Minibinder variants against a disulfide bond formation protein from Bacilli

The starting design is a 92-residue minibinder that rests its third and fourth helices against a disulfide bond formation protein from Bacilli. All structures and binding changes here are computed, not measured.

Target sequence: MTSSLKQIAEKIVFIIEEEYPKQKSVTGSIQSIYQLANAIIESGEVAKNINLKSLVRMFADETTHYQSEIIYLLQDLDKELKKNEHKR

Starting design: SDAPIVEAAIRVLEAVNGDPKKELEKLKKQYENQPPKSDVMRIVINLIYRSVKKGVSVDEIKDRLEDVLEDDISEIDAENIKRLIKTLEEQQ

Predicted structure:
């Protein structure tokens, strides 16, 4: 795992706990994103079949928060995963 | 159609190396009045707004827009995003 993935995931967790504290415990995109970010922090890995673009769309649809930092961070995460797939 | 919001975003990107503050305000106003109908274009417009406001480099903004094109999106949205990318290439 790169430190960049962990740093992005930590920012995601912080924002969810601050801005969506109830939604992290309820089935939906925010809980899915929260669980994903915590798994990255704990294990350093993301399941190969995770579709981050789909998570972005689901989050945007559920919340209508198209300006949310969560969207930006998920896009950053997707970019980092593509970088890691190429094995520097 | 999404033409007015795409034109407003183009004006922001044309100002990216100068002072985009006025164009950012115009883009925000256009979005509030008539946001894109497409979720993809809503994400793209907000990505541009946030990136330019934060001073993200032209190269990085372009890379993020190219990443959106990798998604399964409509031909109309792809054409609009390609116009935005071309505008950024003109600023490089």
């Amino acid at each position: 795992m790169t430190s960049s993935l962990k740093q992005i995931a930590e920012k995601i967790v912080f924002i969810i706990e601050e801005e969506y504290p109830k939604q992290k415990s309820v089935t939906g995109s925010i809980q899915s994103i929260y669980q994903l970010a915590n798994a990255i922090i704990e294990s350093g890995e993301v399941a190969k079949n995770i579709n981050l673009k789909s998570l972005v769309r689901m989050f945007a649809d559920e919340t209508t928060h198209y300006q949310s930092e969560i969207i930006y961070l998920l896009q950053d995460l997707d970019k980092e995963l593509k970088k890691n797939e190429h094995k520097r | 159609s999404d033409a007015p919001i795409v034109e407003a975003a183009i004006r922001v990107l044309e100002a990216v190396n100068g002072d985009p503050k006025k164009e950012l305000e115009k883009l925000k106003k256009q979005y509030e009045n008539q946001p894109p109908k497409s979720d993809v274009m809503r994400i793209v417009i907000n990505l541009i707004y946030r990136s330019v406001k934060k001073g993200v480099s032209v190269d990085e903004i372009k890379d993020r827009l190219e990443d959106v094109l990798e998604d399964d999106i409509s031909e109309i949205d792809a054409e609009n995003i390609k116009r935005l990318i071309k505008t950024l290439e003109e600023q490089q």

Binder helix 3 lies across target Arg57, Tyr66, Gln67, Glu69 and Tyr72, while helix 4 forms salt bridges to target Asp76, Lys79 and Lys82. Each mutant is made from, and compared with, the working design, meaning the best so far. Residues belong to the binder unless marked as the target's.

1. p.Tyr31Phe is predicted to destabilize the complex. Tyr31, on helix 2, only grazes target Tyr66, and the swap removes just its hydroxyl. The mutant cannot be placed reliably, and so faint a contact does not explain the loss.

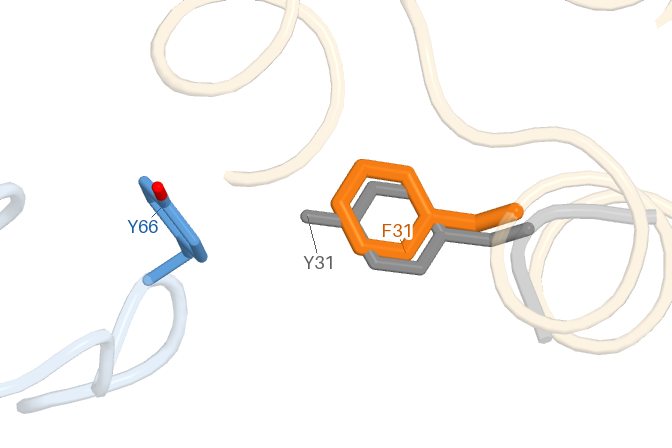
p.Tyr31Phe beside target Tyr66, with the old side chain gray, the new one orange and target residues blue. Here and below, any dashes link polar atoms that lie close in one sampled model; the discussion ignores those that don't recur across predictions.

2. With p.Arg42Met and p.Asp67Asn together, predicted affinity falls. Arg42 on helix 3 leans on target Tyr66, while Asp67 on helix 4 pairs with target Lys82 near the like-charged target Asp78. Both charges disappear and no dependable binding mode emerges, but neither swap can be blamed separately.

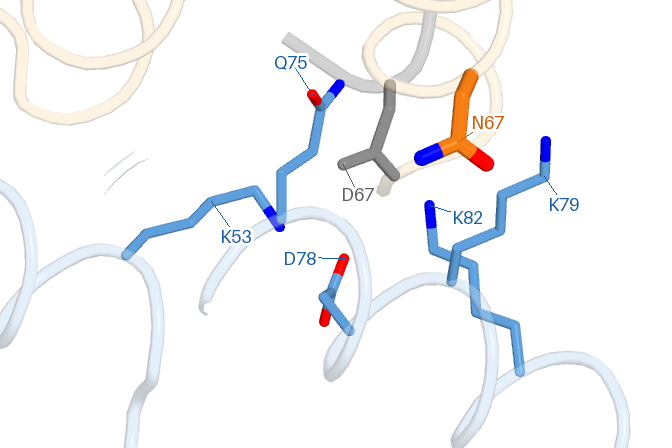
p.Asp67Asn with target Lys53, Gln75, Asp78, Lys79 and Lys82.

3. The p.Ile43Leu mutant is expected to be a weaker binder. Ile43 on helix 3 lightly meets target Val56, Arg57, Tyr66 and Gln75; with leucine, the docking is uncertain. The two side chains are equal in size, so the position of the branch may matter here.

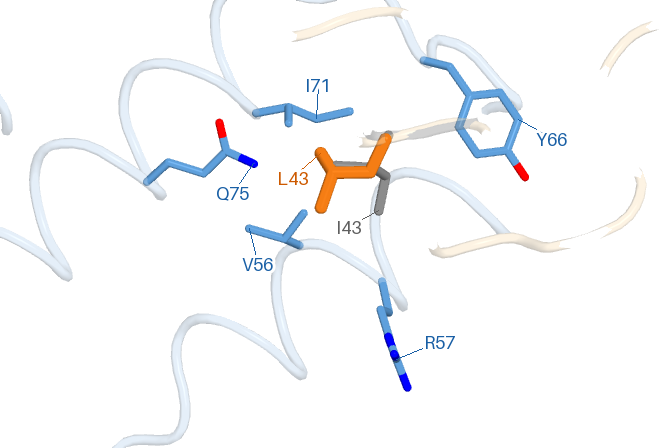
p.Ile43Leu laid onto the earlier pose, with target Val56, Arg57, Tyr66, Ile71 and Gln75.

4. p.Val56Asp is predicted to stabilize the complex. In the loop between helices 3 and 4, valine has no lasting target contact, whereas aspartate hydrogen-bonds to target Tyr72, a plausible source of the gain. Leu47 and Arg64 also pick up contacts with target Gln75, and Arg64 with the backbone of target Tyr72, though Asn46 loses its bond to target Gln67. The swap is carried forward.

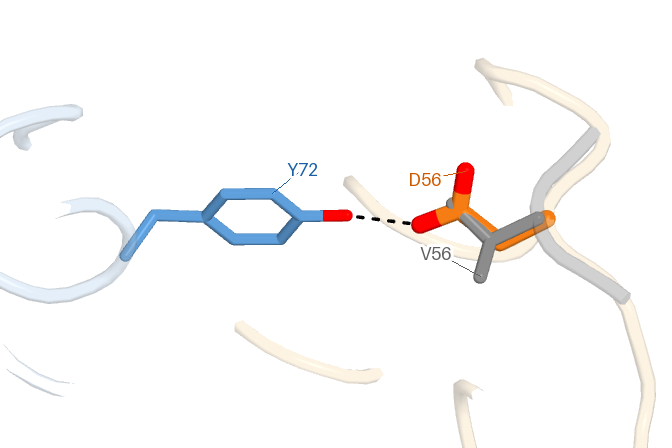
p.Val56Asp with target Tyr72.

5. Predicted affinity falls sharply with p.Arg42Ala. Alanine removes most of the side chain that lies against target Tyr66, and the model finds no convincing placement. The methionine-containing mutant also fares worse, which would fit a need for arginine's reach or charge.

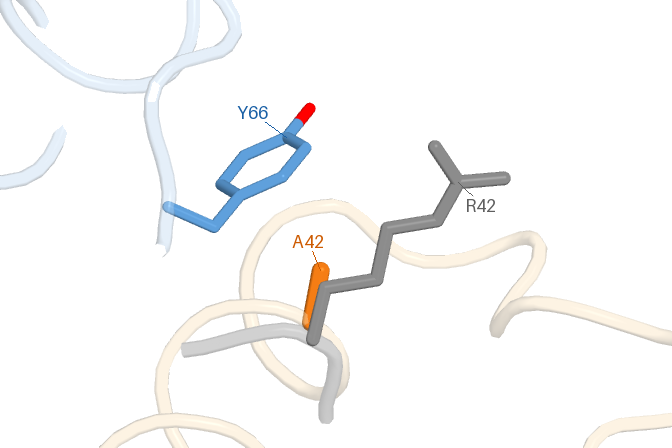
p.Arg42Ala with target Tyr66.

6. With p.Arg50Ile, predicted affinity rises sharply. Arg50 on helix 3 touches target Tyr72 and forms a salt bridge with target Glu69. Isoleucine gives up the bridge but nestles against target Gln67, Ser68, Glu69 and Tyr72, suggesting that compact nonpolar packing is worth more here than a charge pair. Lys28 and Tyr31 replace Asp39 and Arg42 against target Tyr66, and Asp39 pairs with target Arg57. This becomes the working design.

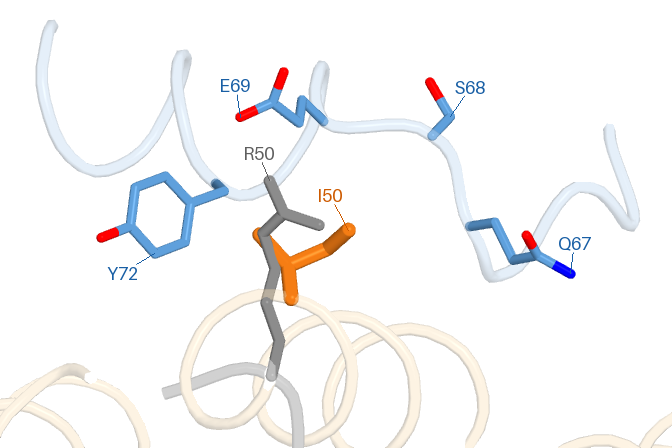
p.Arg50Ile with target Gln67, Ser68, Glu69 and Tyr72.

7. p.Glu32Leu leaves predicted affinity about the same. On helix 2, a hydrogen bond to target Tyr66 gives way to a glancing contact, while Tyr49 gains a bond to target Gln67. The lost bond may be worth little, or the new one may offset it. Glu32 stays.

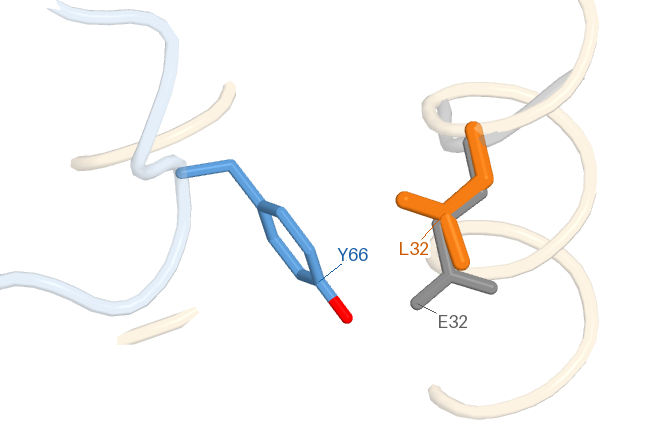
p.Glu32Leu with target Tyr66.

8. The p.Asp67Gln mutant is expected to bind about as well as the working design. Asp67 now bonds to target Lys53 and Gln75, still close to target Asp78, and glutamine only brushes these residues. Relief of repulsion, along with a new salt bridge from Glu70 to target Lys53, may balance the lost bonds. The swap is not kept.

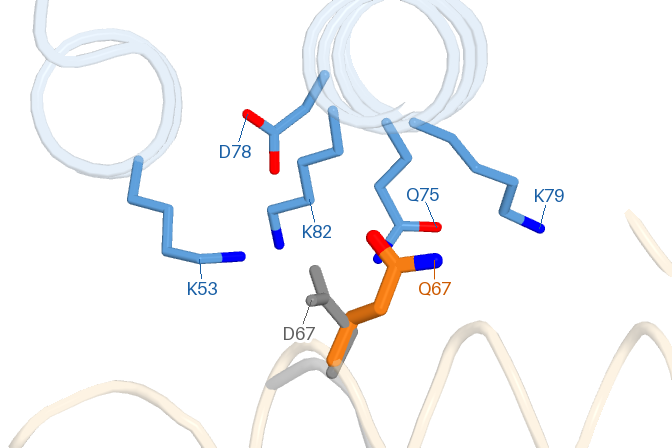
p.Asp67Gln with target Lys53, Gln75, Asp78, Lys79 and Lys82.

9. Together, p.Asn46Gln and p.Arg64Lys are predicted to destabilize the complex severely. Asn46 on helix 3 hydrogen-bonds to the backbone of target Tyr66 and Ser68. Arg64 on helix 4 bonds to target Tyr72 and Gln75 and pairs with target Asp76. The mutant has no trustworthy pose. Glutamine's extra length or lysine's fewer hydrogen-bond donors could break these networks, but their effects cannot be separated.

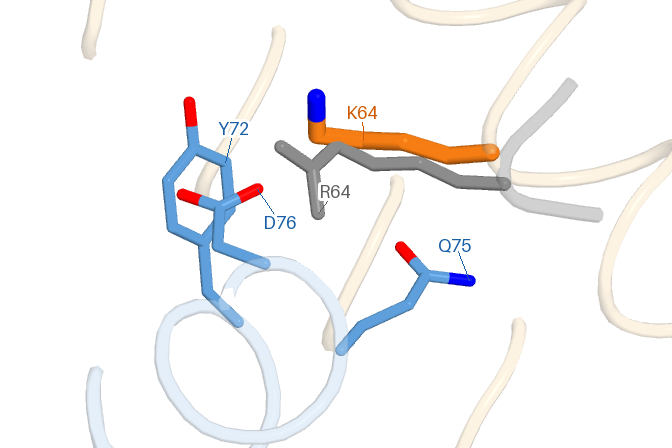
p.Arg64Lys with target Tyr72, Gln75 and Asp76.

10. p.Asn46Leu is expected to give a far weaker binder. Leucine is close to asparagine in size, but its side chain cannot bond to the backbone of target Tyr66 and Ser68. Although the mutant's own contacts are uncertain, the result suggests that this target loop needs a polar partner.

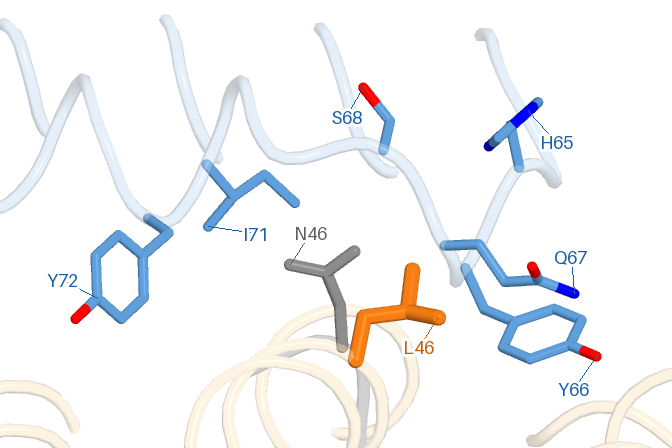
p.Asn46Leu laid onto the earlier pose, with target His65, Tyr66, Gln67, Ser68, Ile71 and Tyr72.

11. Predicted affinity holds steady with p.Lys28Glu and p.Leu47Ile. Position 28 on helix 2 rests on target Tyr66 with either charge. On helix 3, isoleucine keeps leucine's contacts with target Ile71 and Gln75 but loses target Tyr72, and Tyr49 gains a bond to target Gln67. The largely preserved packing may explain the tolerance. Neither swap is retained.

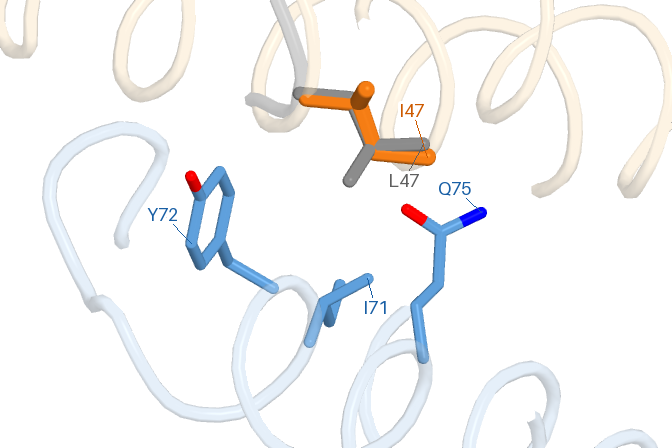
p.Leu47Ile with target Ile71, Tyr72 and Gln75.

12. p.Glu32Ser makes little difference to predicted stability. The shorter serine loses the hydrogen bond to target Tyr66 and finds no other steady partner. With no compensating contact this time, that bond looks dispensable. The working design is unchanged.

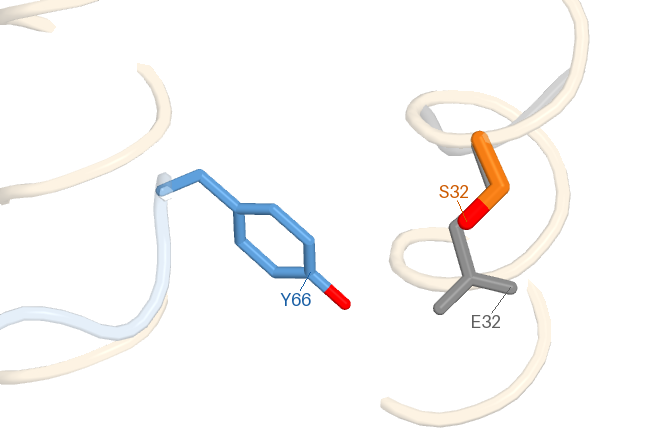
p.Glu32Ser with target Tyr66.

13. The mutant carrying p.Tyr49Leu and p.Asp71Trp is expected to be a stronger binder. On helix 3, Leu49 keeps tyrosine's contact with target Tyr66 but not with target Gln67. In the loop after helix 4, Asp71 scarcely reaches target Lys53 and Arg57, whereas tryptophan lies against both and against target Val56. Helix 2 gains contacts too, while Asp67 lets go of target Lys53. The broad indole may help by covering the valine and the hydrocarbon stems of the basic residues, but neither swap is tested alone. Both are carried forward.

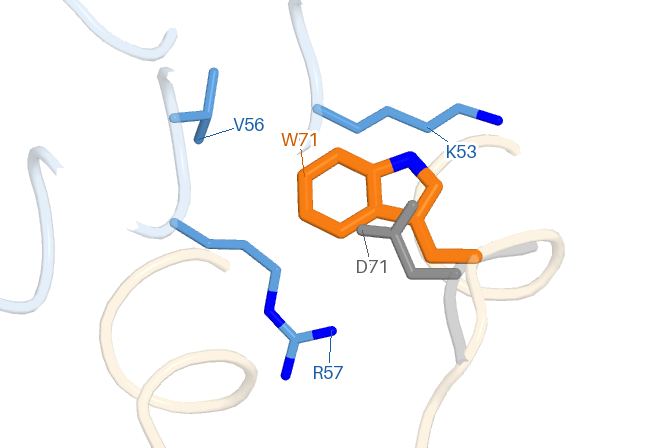
p.Asp71Trp with target Lys53, Val56 and Arg57.

14. With p.Asp67Glu, predicted affinity is essentially unchanged. The longer acid loses the hydrogen bond to target Gln75 and remains near target Asp78. As with glutamine, the result suggests that this position contributes little on balance. Asp67 stays.

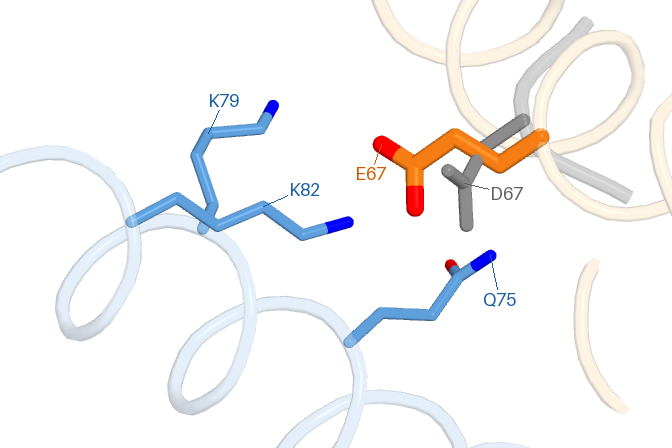
p.Asp67Glu with target Gln75, Lys79 and Lys82.

15. p.Asp56Trp is predicted to destabilize the complex. Tryptophan still touches target Tyr72 but loses the hydrogen bond to it. The binder also shifts, with Arg42, Ile43 and Asn46 meeting target Tyr66 in place of Lys28 and Tyr31. Aspartate outranks both valine and tryptophan, which suggests that the bond matters more than nonpolar bulk.

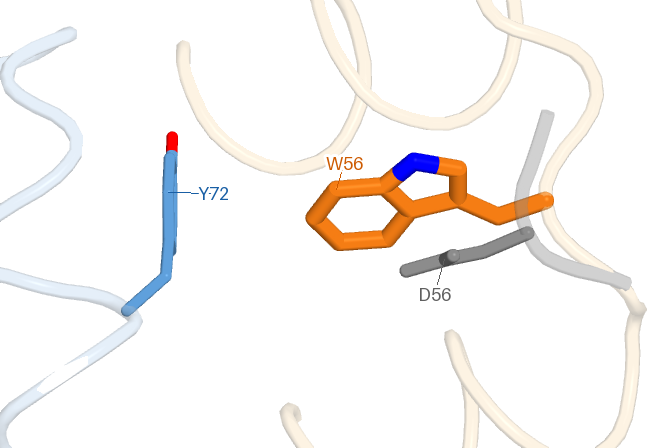
p.Asp56Trp with target Tyr72.

16. Predicted affinity falls steeply with p.Leu47Ala. Leu47 sits against target Ile71, Tyr72 and Gln75, and the alanine mutant cannot be docked with confidence. Since isoleucine is tolerated in mutant 11, a lone methyl group probably leaves too much of this space empty.

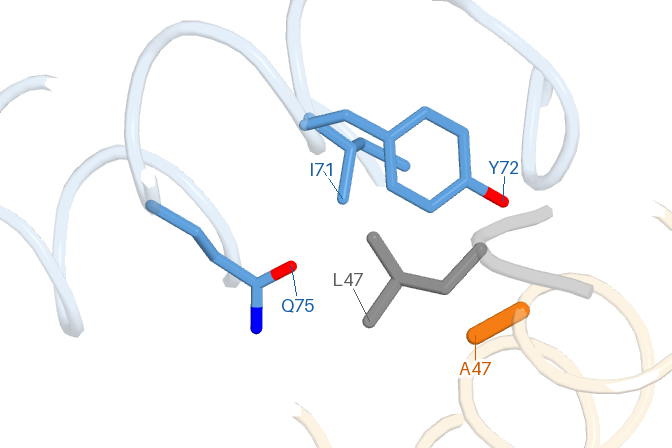
p.Leu47Ala with target Ile71, Tyr72 and Gln75.

The best design overall is mutant 13, which carries p.Tyr49Leu, p.Arg50Ile, p.Val56Asp and p.Asp71Trp. It is expected to be a far stronger binder than the start, and its interface is modelled with confidence.

Final design: SDAPIVEAAIRVLEAVNGDPKKELEKLKKQYENQPPKSDVMRIVINLILISVKKGDSVDEIKDRLEDVLEWDISEIDAENIKRLIKTLEEQQ

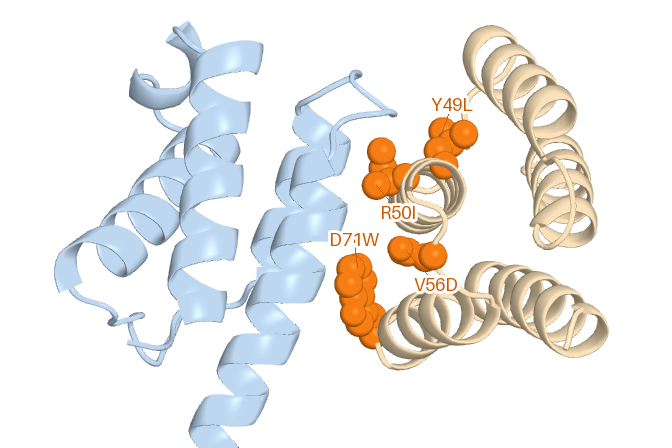
The whole final complex, with the target pale blue, the binder pale orange and side chains that differ from the start as orange spheres.

Against this target, the predictions favor medium-sized nonpolar side chains along helix 3: Ile43 against target Val56, Arg57, Ala60 and Ile71, and Leu47 and Ile50 around target Tyr72. They also favor specific polar partners beside that core, namely Asn46 for the backbone of target Tyr66 and Ser68, and Asp56 for target Tyr72. Arg42, which ends up paired with target Asp61, appears worth keeping. So do Arg64, bonded to target Tyr72, Gln75 and Asp76, and Trp71 with Leu49, although these are tested only in double mutants.

Positions 32 and 67 appear more forgiving. The predictions disfavor alanine at 42 or 47, nonpolar replacements at 46 or 56, and, at least in the starting design, even the conservative swaps to phenylalanine at 31 and leucine at 43.